The target was a polymer-forming cytoskeletal protein from Chloroflexota, and the sequence used may be a single domain of it. The binder was a nanobody (VHH) that met a site made mostly of strands and partly of loops. Nothing was measured in an experiment: all structures and binding effects are computational predictions.

Target sequence: MFTRNVRPEPDAIEVVIGPRARFSGQLQCEASIRIDGVVDQGHIETPSNVIITETATVQCDIKARVVSIRGKFKGVIQAERVELLDGSQVAGVLNVNSFYMDETVVMRAAVNIRADASAEIKPPSPPANPNIPVVQEGKSTQTPTEPP

Starting nanobody: QVQLVESGGGSVQAGGSLRLSCAASGSTSSIKLNGWFRQAPGKEREGVAALITSDGSTYYADSVKGRFTVSLDNAKNTVYLQMNSLKPEDTALYYCAADNFASSAGLYEEFYDYWGQGTQVTVSA

Predicted structure:
Amino acid sequence: MFTRNVRPEPDAIEVVIGPRARFSGQLQCEASIRIDGVVDQGHIETPSNVIITETATVQCDIKARVVSIRGKFKGVIQAERVELLDGSQVAGVLNVNSFYMDETVVMRAAVNIRADASAEIKPPSPPANPNIPVVQEGKSTQTPTEPP
Amino acid sequence: QVQLVESGGGSVQAGGSLRLSCAASGSTSSIKLNGWFRQAPGKEREGVAALITSDGSTYYADSVKGRFTVSLDNAKNTVYLQMNSLKPEDTALYYCAADNFASSAGLYEEFYDYWGQGTQVTVSA
């Protein structure tokens, strides 16, 4: 029997929680997840992306590569990157390597940049310059900004 | 909607004990996380203890581990903070908080939608 194409492309959407759906529980997949509806408790894990659209209300913990948020979110995110996009409302704890936020976002969250200092000794690839708008300009948003 | 009322604050000498209570009313069956926070004069508010309703898991700030115990009486919709071996640095306004989302990060105040008005604890040397 042939092995099917069981590994979707990393950006492919494997799971959709539609705008009239409500989910609670543990969800793990290898491809990306789009959430248009309600998640009211649980844990979502993928090595790929989680996309929380403007119709979504999500309360859960997320572990992913990139989480983009246009809707309402509360929970703990462990990700390489979180993008808070126009119109989003976000609360909780964001543990990320990089962080982006549009100017109109309503946020009540602790943002911990550099989720894991112990992981690897590779020199950082220069990230795209992450202009984190607004909490206060400047110095504090580049958290441990002082080069030694 | 949930309303929280703290009680049990007061003055005590160092080494003493106090028990704080947080009575919840309203939509109390939806509460999945309970927390205690404190704010000393001139300091930021900090998490002290938290409890997840479903499994009774508890979390404590390092500064209070072994001295404070959080507990829940479901029948009374009341959360308690037993504070033993009190120190002057425990002097603060103590708040209870609750939320409809269970999280192991319950010492982060950003998780909580519902807050009490606070009760003062004063520990004299």

Numbering runs sequentially along each chain, without an antibody scheme. The starting binder made its contacts through CDR3, home to every substitution below. Its Phe101 and Ala102 lay by target Gln41, and its Tyr108, Glu110 and Phe111 covered the area around target Val93 and Ala110. Its Asp99 formed a salt bridge with target Lys74, and its Asp113 with both Lys74 and Arg108.

## Round 1: F101Y/E109K

With F101Y/E109K, predicted binding improved. Binder Tyr101 kept the phenylalanine's contacts with target Gln41, Gln59, Cys60, Lys74 and Gly75 and added hydrogen bonds to the side chain and backbone of Asp61, as the pose shifted. Binder position 109 made no lasting contact as glutamate or lysine. The new hydroxyl is the likelier explanation, though it was not tested alone. Both substitutions were carried forward.

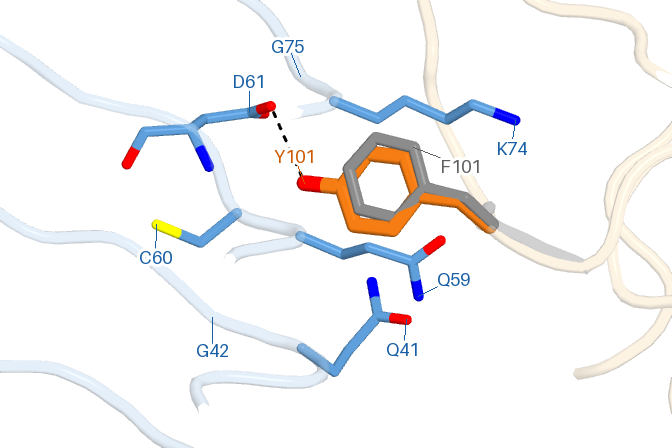
F101Y, with the old binder overlaid on the new pose, showing the old side chain in gray, the new in orange and target residues including Gln41, Asp61 and Lys74 in blue. Only one of the repeated predictions is pictured each time, with dashes for its possible hydrogen bonds; the text goes by what most predictions agree on, which may be fewer bonds.

## Round 2: E110W/F111N

The thing to know about E110W/F111N is that it greatly weakened the predicted interaction. Binder Glu110 had lain along target Arg108, Ala109 and Ala110, with a backbone hydrogen bond to Arg108. Binder Phe111 had made a backbone hydrogen bond to target Lys74 and covered Gly75, Val76, Gly92 and Val93. The variant could not be placed reliably. Added bulk at 110 or lost hydrophobic surface at 111 could have been responsible, and the pair was dropped.

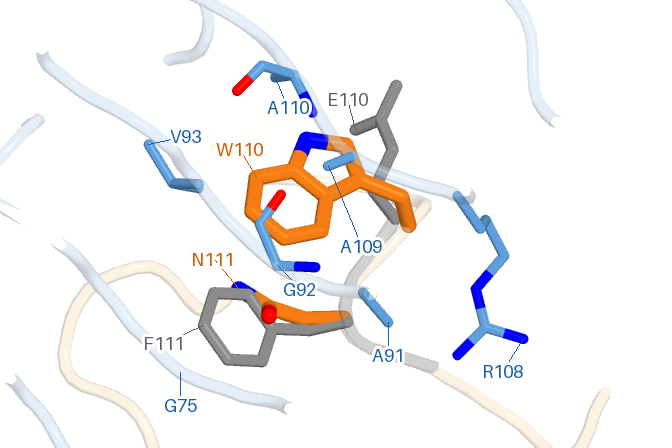
E110W/F111N overlaid on the earlier pose, near target Gly92, Val93 and Arg108.

## Round 3: S104W/L107Q

On the matter of S104W/L107Q, predicted binding suffered badly. Neither original binder residue had a steady contact. Trp104 gained a hydrogen bond to target Asp61 and rested against Val76 and Pro123, while Gln107 grazed Pro123 and Pro124. These additions came with a shifted pose, so making room for the indole may have cost more than it returned.

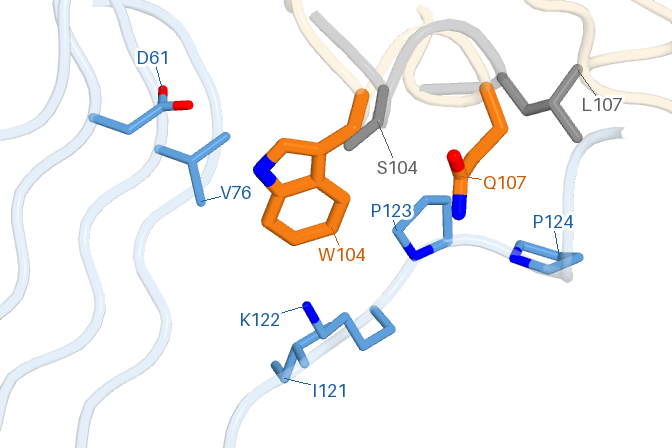
S104W/L107Q near target Asp61, Val76 and Pro123, with the old binder overlaid on the new pose.

## Round 4: E110S/D113G

When E110S/D113G was made, binding was predicted to be much poorer, and no dependable pose emerged. The binder lost two carboxylates near target Arg108, including the one on Asp113 that had paired with both Arg108 and Lys74. Losing charge complementarity is a plausible cause, although glycine could also have loosened the loop.

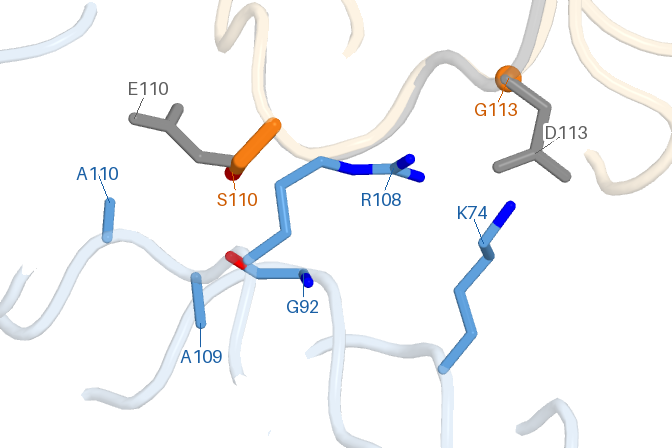
E110S/D113G overlaid on the earlier pose, near target Lys74 and Arg108.

## Round 5: F111W

F111W left the modelled hold on the target much looser than in the best design so far. Binder Trp111 kept the backbone hydrogen bond to target Lys74 and most of the old packing, but lost Val93. The pose shifted, and binder Tyr101 lost its contact with target Cys60 and its hydrogen bonds to Asp61. The larger ring apparently fitted only at the expense of another part of the interface.

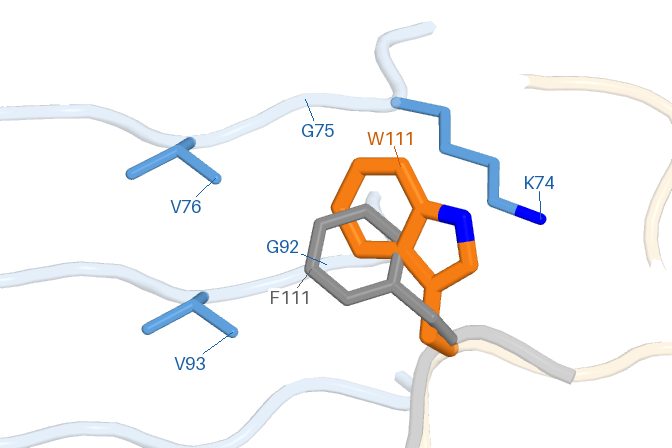
F111W beside target Lys74, Val76, Gly92 and Val93.

## Round 6: D99G/L107A

With D99G/L107A present, the binder's predicted hold loosened. Gly99 could not replace the aspartate's salt bridge with target Lys74, and binder position 107 stayed out of steady contact. In the shifted pose, binder Asn100 gained a hydrogen bond to Lys74 while Phe111 lost its backbone bond there. The neutral asparagine probably made a poor replacement for a charged partner.

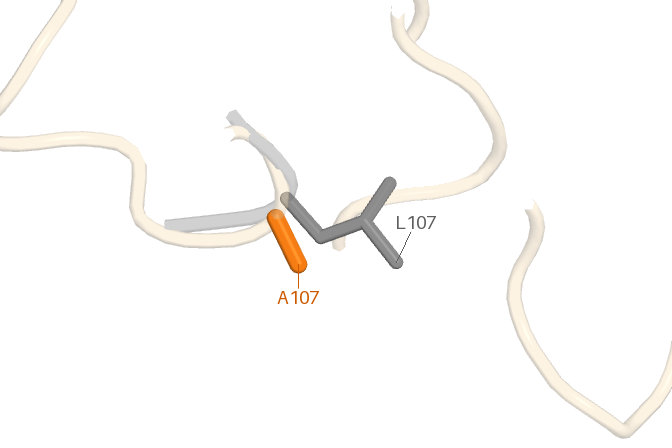
L107A, with the old binder overlaid on the new pose and no target residue near enough to draw.

## Round 7: Y108F

With Y108F, predicted binding was compromised. Binder Phe108 sat against target Val93 and Ala110 just as the tyrosine had, although the pose moved. Only a hydroxyl had been removed, and the contacts did not explain why it mattered. Tyrosine was retained.

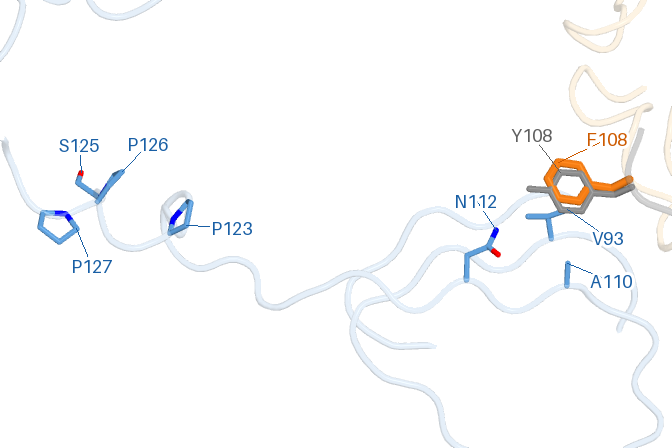
Y108F near target Val93, Ala110 and Asn112.

## Round 8: Y112Q/D113Q

The main point about Y112Q/D113Q is that it sharply weakened the predicted interaction. Binder position 112 only brushed target Arg108 before and after. Gln113 also just brushed it, where the aspartate had formed salt bridges with Arg108 and Lys74, and the binder adopted a different pose. Those ion pairs may have helped set its orientation, though removing the aromatic ring at 112 could have contributed.

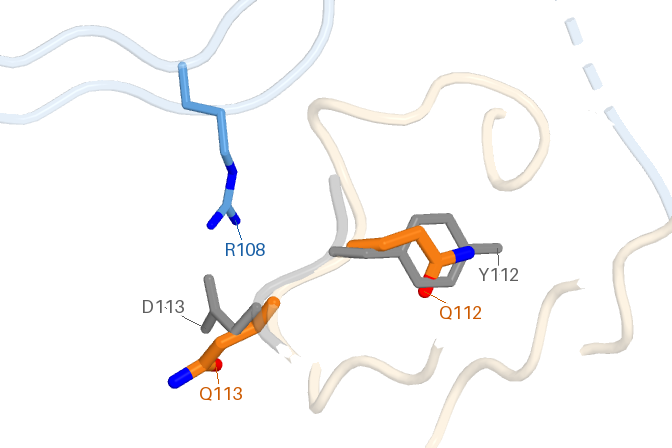
Y112Q/D113Q beside target Arg108, with the old binder overlaid on the new pose.

## Round 9: S104Y/D113Q

As for S104Y/D113Q, predicted binding suffered heavily. Binder Gln113 again gave up the salt bridges for a faint contact with target Arg108. Tyr104, replacing a serine with no steady contact, only skimmed target Asp61, Val76 and Gln78. The pose shifted and brought binder Tyr108 against target Pro124, but such peripheral contacts seemingly could not make up for the lost charge.

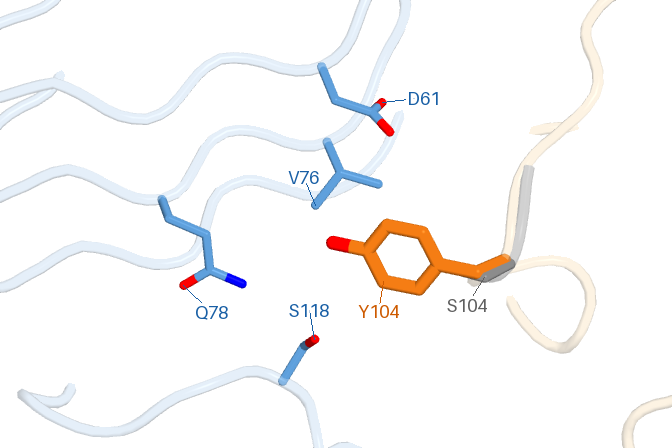
S104Y near target Asp61, Val76 and Gln78, with the old binder overlaid on the new pose.

## Round 10: A102V

Once A102V was made, binding was expected to be poorer. Binder Val102 kept the alanine's backbone hydrogen bond to target Gln41 and gained nothing new, while the pose shifted. The contacts gave no clear cause, but a branched side chain may have suited this part of the loop less well.

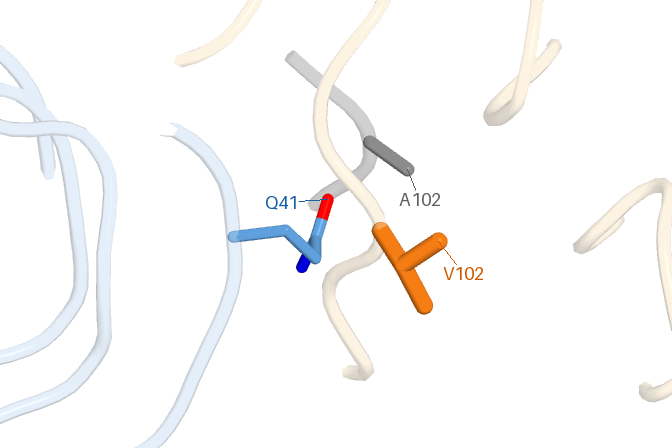
A102V beside target Gln41.

## Round 11: Y101S

Y101S left the predicted hold far looser than in the best design so far. Binder Ser101 touched only target Gln59 in a shifted pose, giving up the packing against Gln41, Cys60, Lys74 and Gly75 and the hydrogen bonds to Asp61. Serine also has a hydroxyl, but presumably lacked the length to deliver it and the ring to cover the surface on the way.

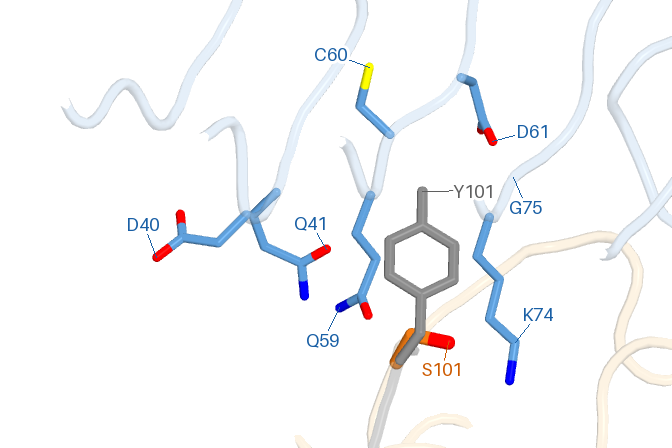
Y101S among target Gln41, Gln59, Asp61 and Lys74.

## Round 12: E110W/D113F

With E110W/D113F in place, the predicted hold loosened greatly, and the binder had no trustworthy placement. Large aromatics had replaced binder Glu110, which lay along target Arg108 to Ala110, and Asp113, the partner of target Lys74 and Arg108. Small replacements at the same positions had fared similarly in round 4, which suggests that the acidic groups mattered more than size.

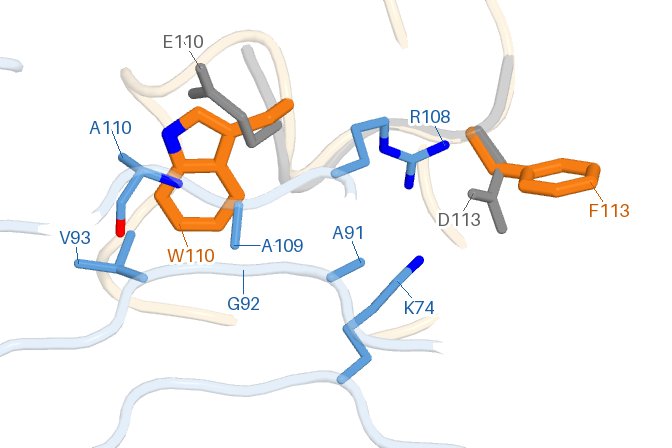
E110W/D113F overlaid on the earlier pose, near target Lys74, Arg108 and Ala110.

## Round 13: A102G/Y112F

With A102G/Y112F, predicted binding was impaired. Binder Gly102 lost the backbone hydrogen bond to target Gln41 and kept only a glancing contact as the pose moved. Binder Phe112 was as marginal against target Arg108 as the tyrosine had been. Glycine's flexibility may have let the backbone drift, though the two effects were not separated.

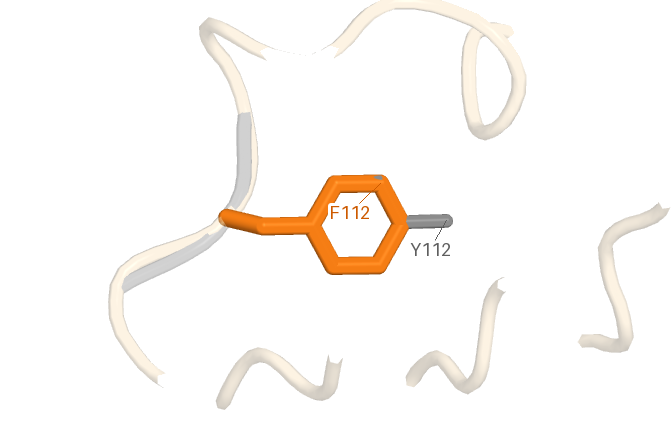
Y112F, with the old binder overlaid on the new pose and no target residue within drawing range.

## Round 14: Y101F/D113N

What mattered about Y101F/D113N is that it weakened the predicted interaction. The pose shifted, and binder Phe101 kept the ring's packing but lost the hydrogen bonds to target Asp61. Binder Asn113 offered a hydrogen bond to target Arg108 in place of the salt bridges. The decline was milder than in the other variants at 113, perhaps because asparagine preserves aspartate's shape and some of its polar bonding.

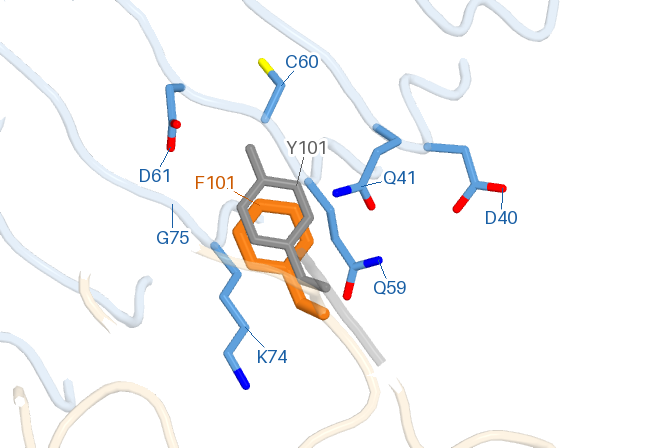
Y101F near target Gln41, Asp61 and Lys74.

## Round 15: D99N/F111Y

In the case of D99N/F111Y, predicted binding suffered severely, and the pose became too uncertain to read. Binder Asn99 removed the charge that had paired with target Lys74. Tyr111 added a hydroxyl to a ring that had rested among target Gly75, Val76, Gly92 and Val93, a largely nonpolar patch. Either could have done the damage.

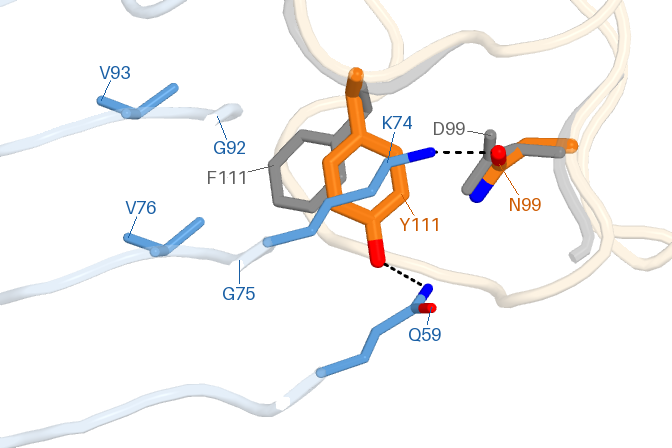
D99N/F111Y near target Lys74, Val76 and Val93.

## Round 16: A105L/L107F

When A105L/L107F was introduced, binding was predicted to be far poorer. Binder Ala105 had lightly touched target Val76 and Val93, and leucine pressed more fully against Val76. Phe107 just reached target Pro124, where leucine had made no steady contact. The pose shifted and binder Phe111 lost its packing against target Lys74, so the extra bulk may have nudged the loop out of place.

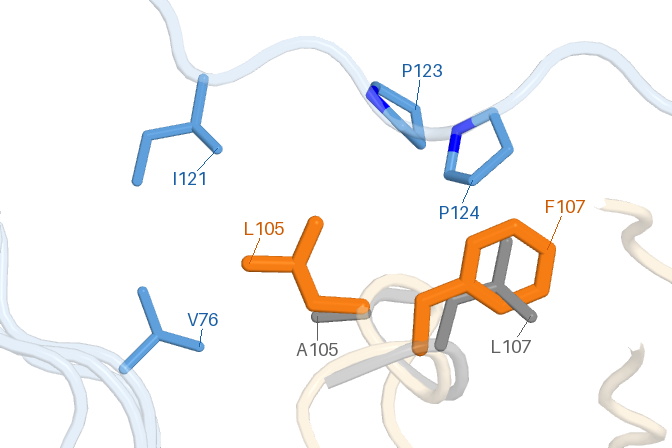
A105L/L107F near target Val76 and Pro124, with the old binder overlaid on the new pose.

## Round 17: F111M

F111M left the modelled hold tighter than in the best design so far. Binder Met111 kept only the contact with target Gly92, giving up the backbone hydrogen bond to Lys74 and the phenylalanine's other packing. The pose shifted, and binder Glu110 also came against Gly92. The reduced contacts do not explain the gain, but a slimmer, flexible hydrophobic chain may have let the loop settle better. The substitution was carried forward.

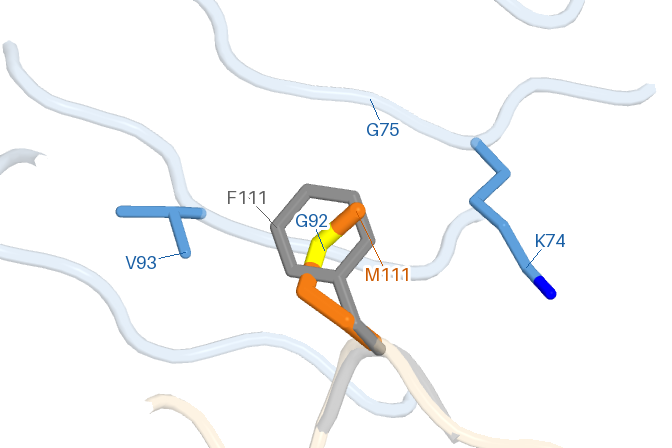
F111M near target Lys74, Gly92 and Val93, with the old binder overlaid on the new pose.

## Round 18: Y101N

With Y101N added to the Met111 design, the predicted hold loosened. Binder Asn101 only skimmed target Gln59, Lys74 and Gly75, losing the ring's packing and the hydrogen bonds to Asp61. In the shifted pose, binder Ala102 also lost its backbone bond to target Gln41. As with serine, a short polar side chain seemed unable to span this surface, and tyrosine stayed.

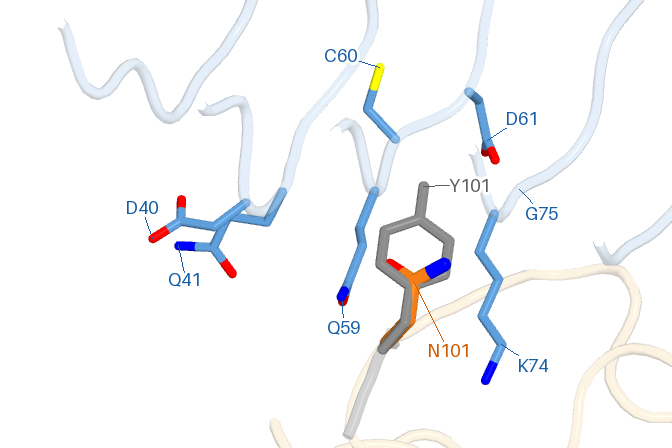
Y101N among target Gln59, Asp61, Lys74 and Gly75.

## Final design and what the target favors

The best design overall carried F101Y/E109K/F111M and was predicted to bind far better than the start, with a confidently modelled interface.

Final nanobody: QVQLVESGGGSVQAGGSLRLSCAASGSTSSIKLNGWFRQAPGKEREGVAALITSDGSTYYADSVKGRFTVSLDNAKNTVYLQMNSLKPEDTALYYCAADNYASSAGLYKEMYDYWGQGTQVTVSA

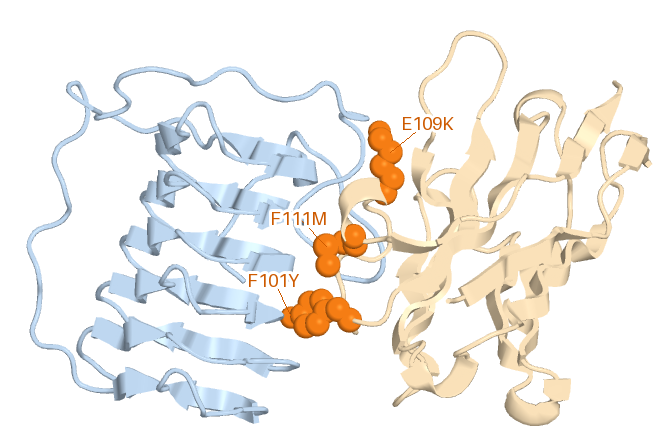
The final complex, with the target in pale blue, the binder in pale orange and side chains that differ from the start as orange spheres.

The predictions favored tyrosine at binder position 101, its ring against target Gln41, Gln59, Cys60 and Lys74 and its hydroxyl reaching Asp61. Next to it, alanine suited 102, whose backbone bonded to Gln41. Tyrosine was also preferred at 108, where in the final model it covered target Val93 and Ala110 and hydrogen-bonded to Asn112. At 111, flexible, hydrophobic methionine did best, beside target Gly92.

They also favored acidic side chains facing the target's basic ones: binder Asp99 for Lys74, Asp113 for Lys74 and Arg108, and Glu110 along Arg108 to Ala110. Every variant that removed one of these acids was predicted to bind worse, although each carried a second substitution.

The predictions argued against short polar residues at 101, tryptophan at 111 and, on the evidence of paired substitutions only, added bulk at 104, 105 and 107. New contacts at the edge of the site repeatedly came with a shifted pose and weaker predicted binding.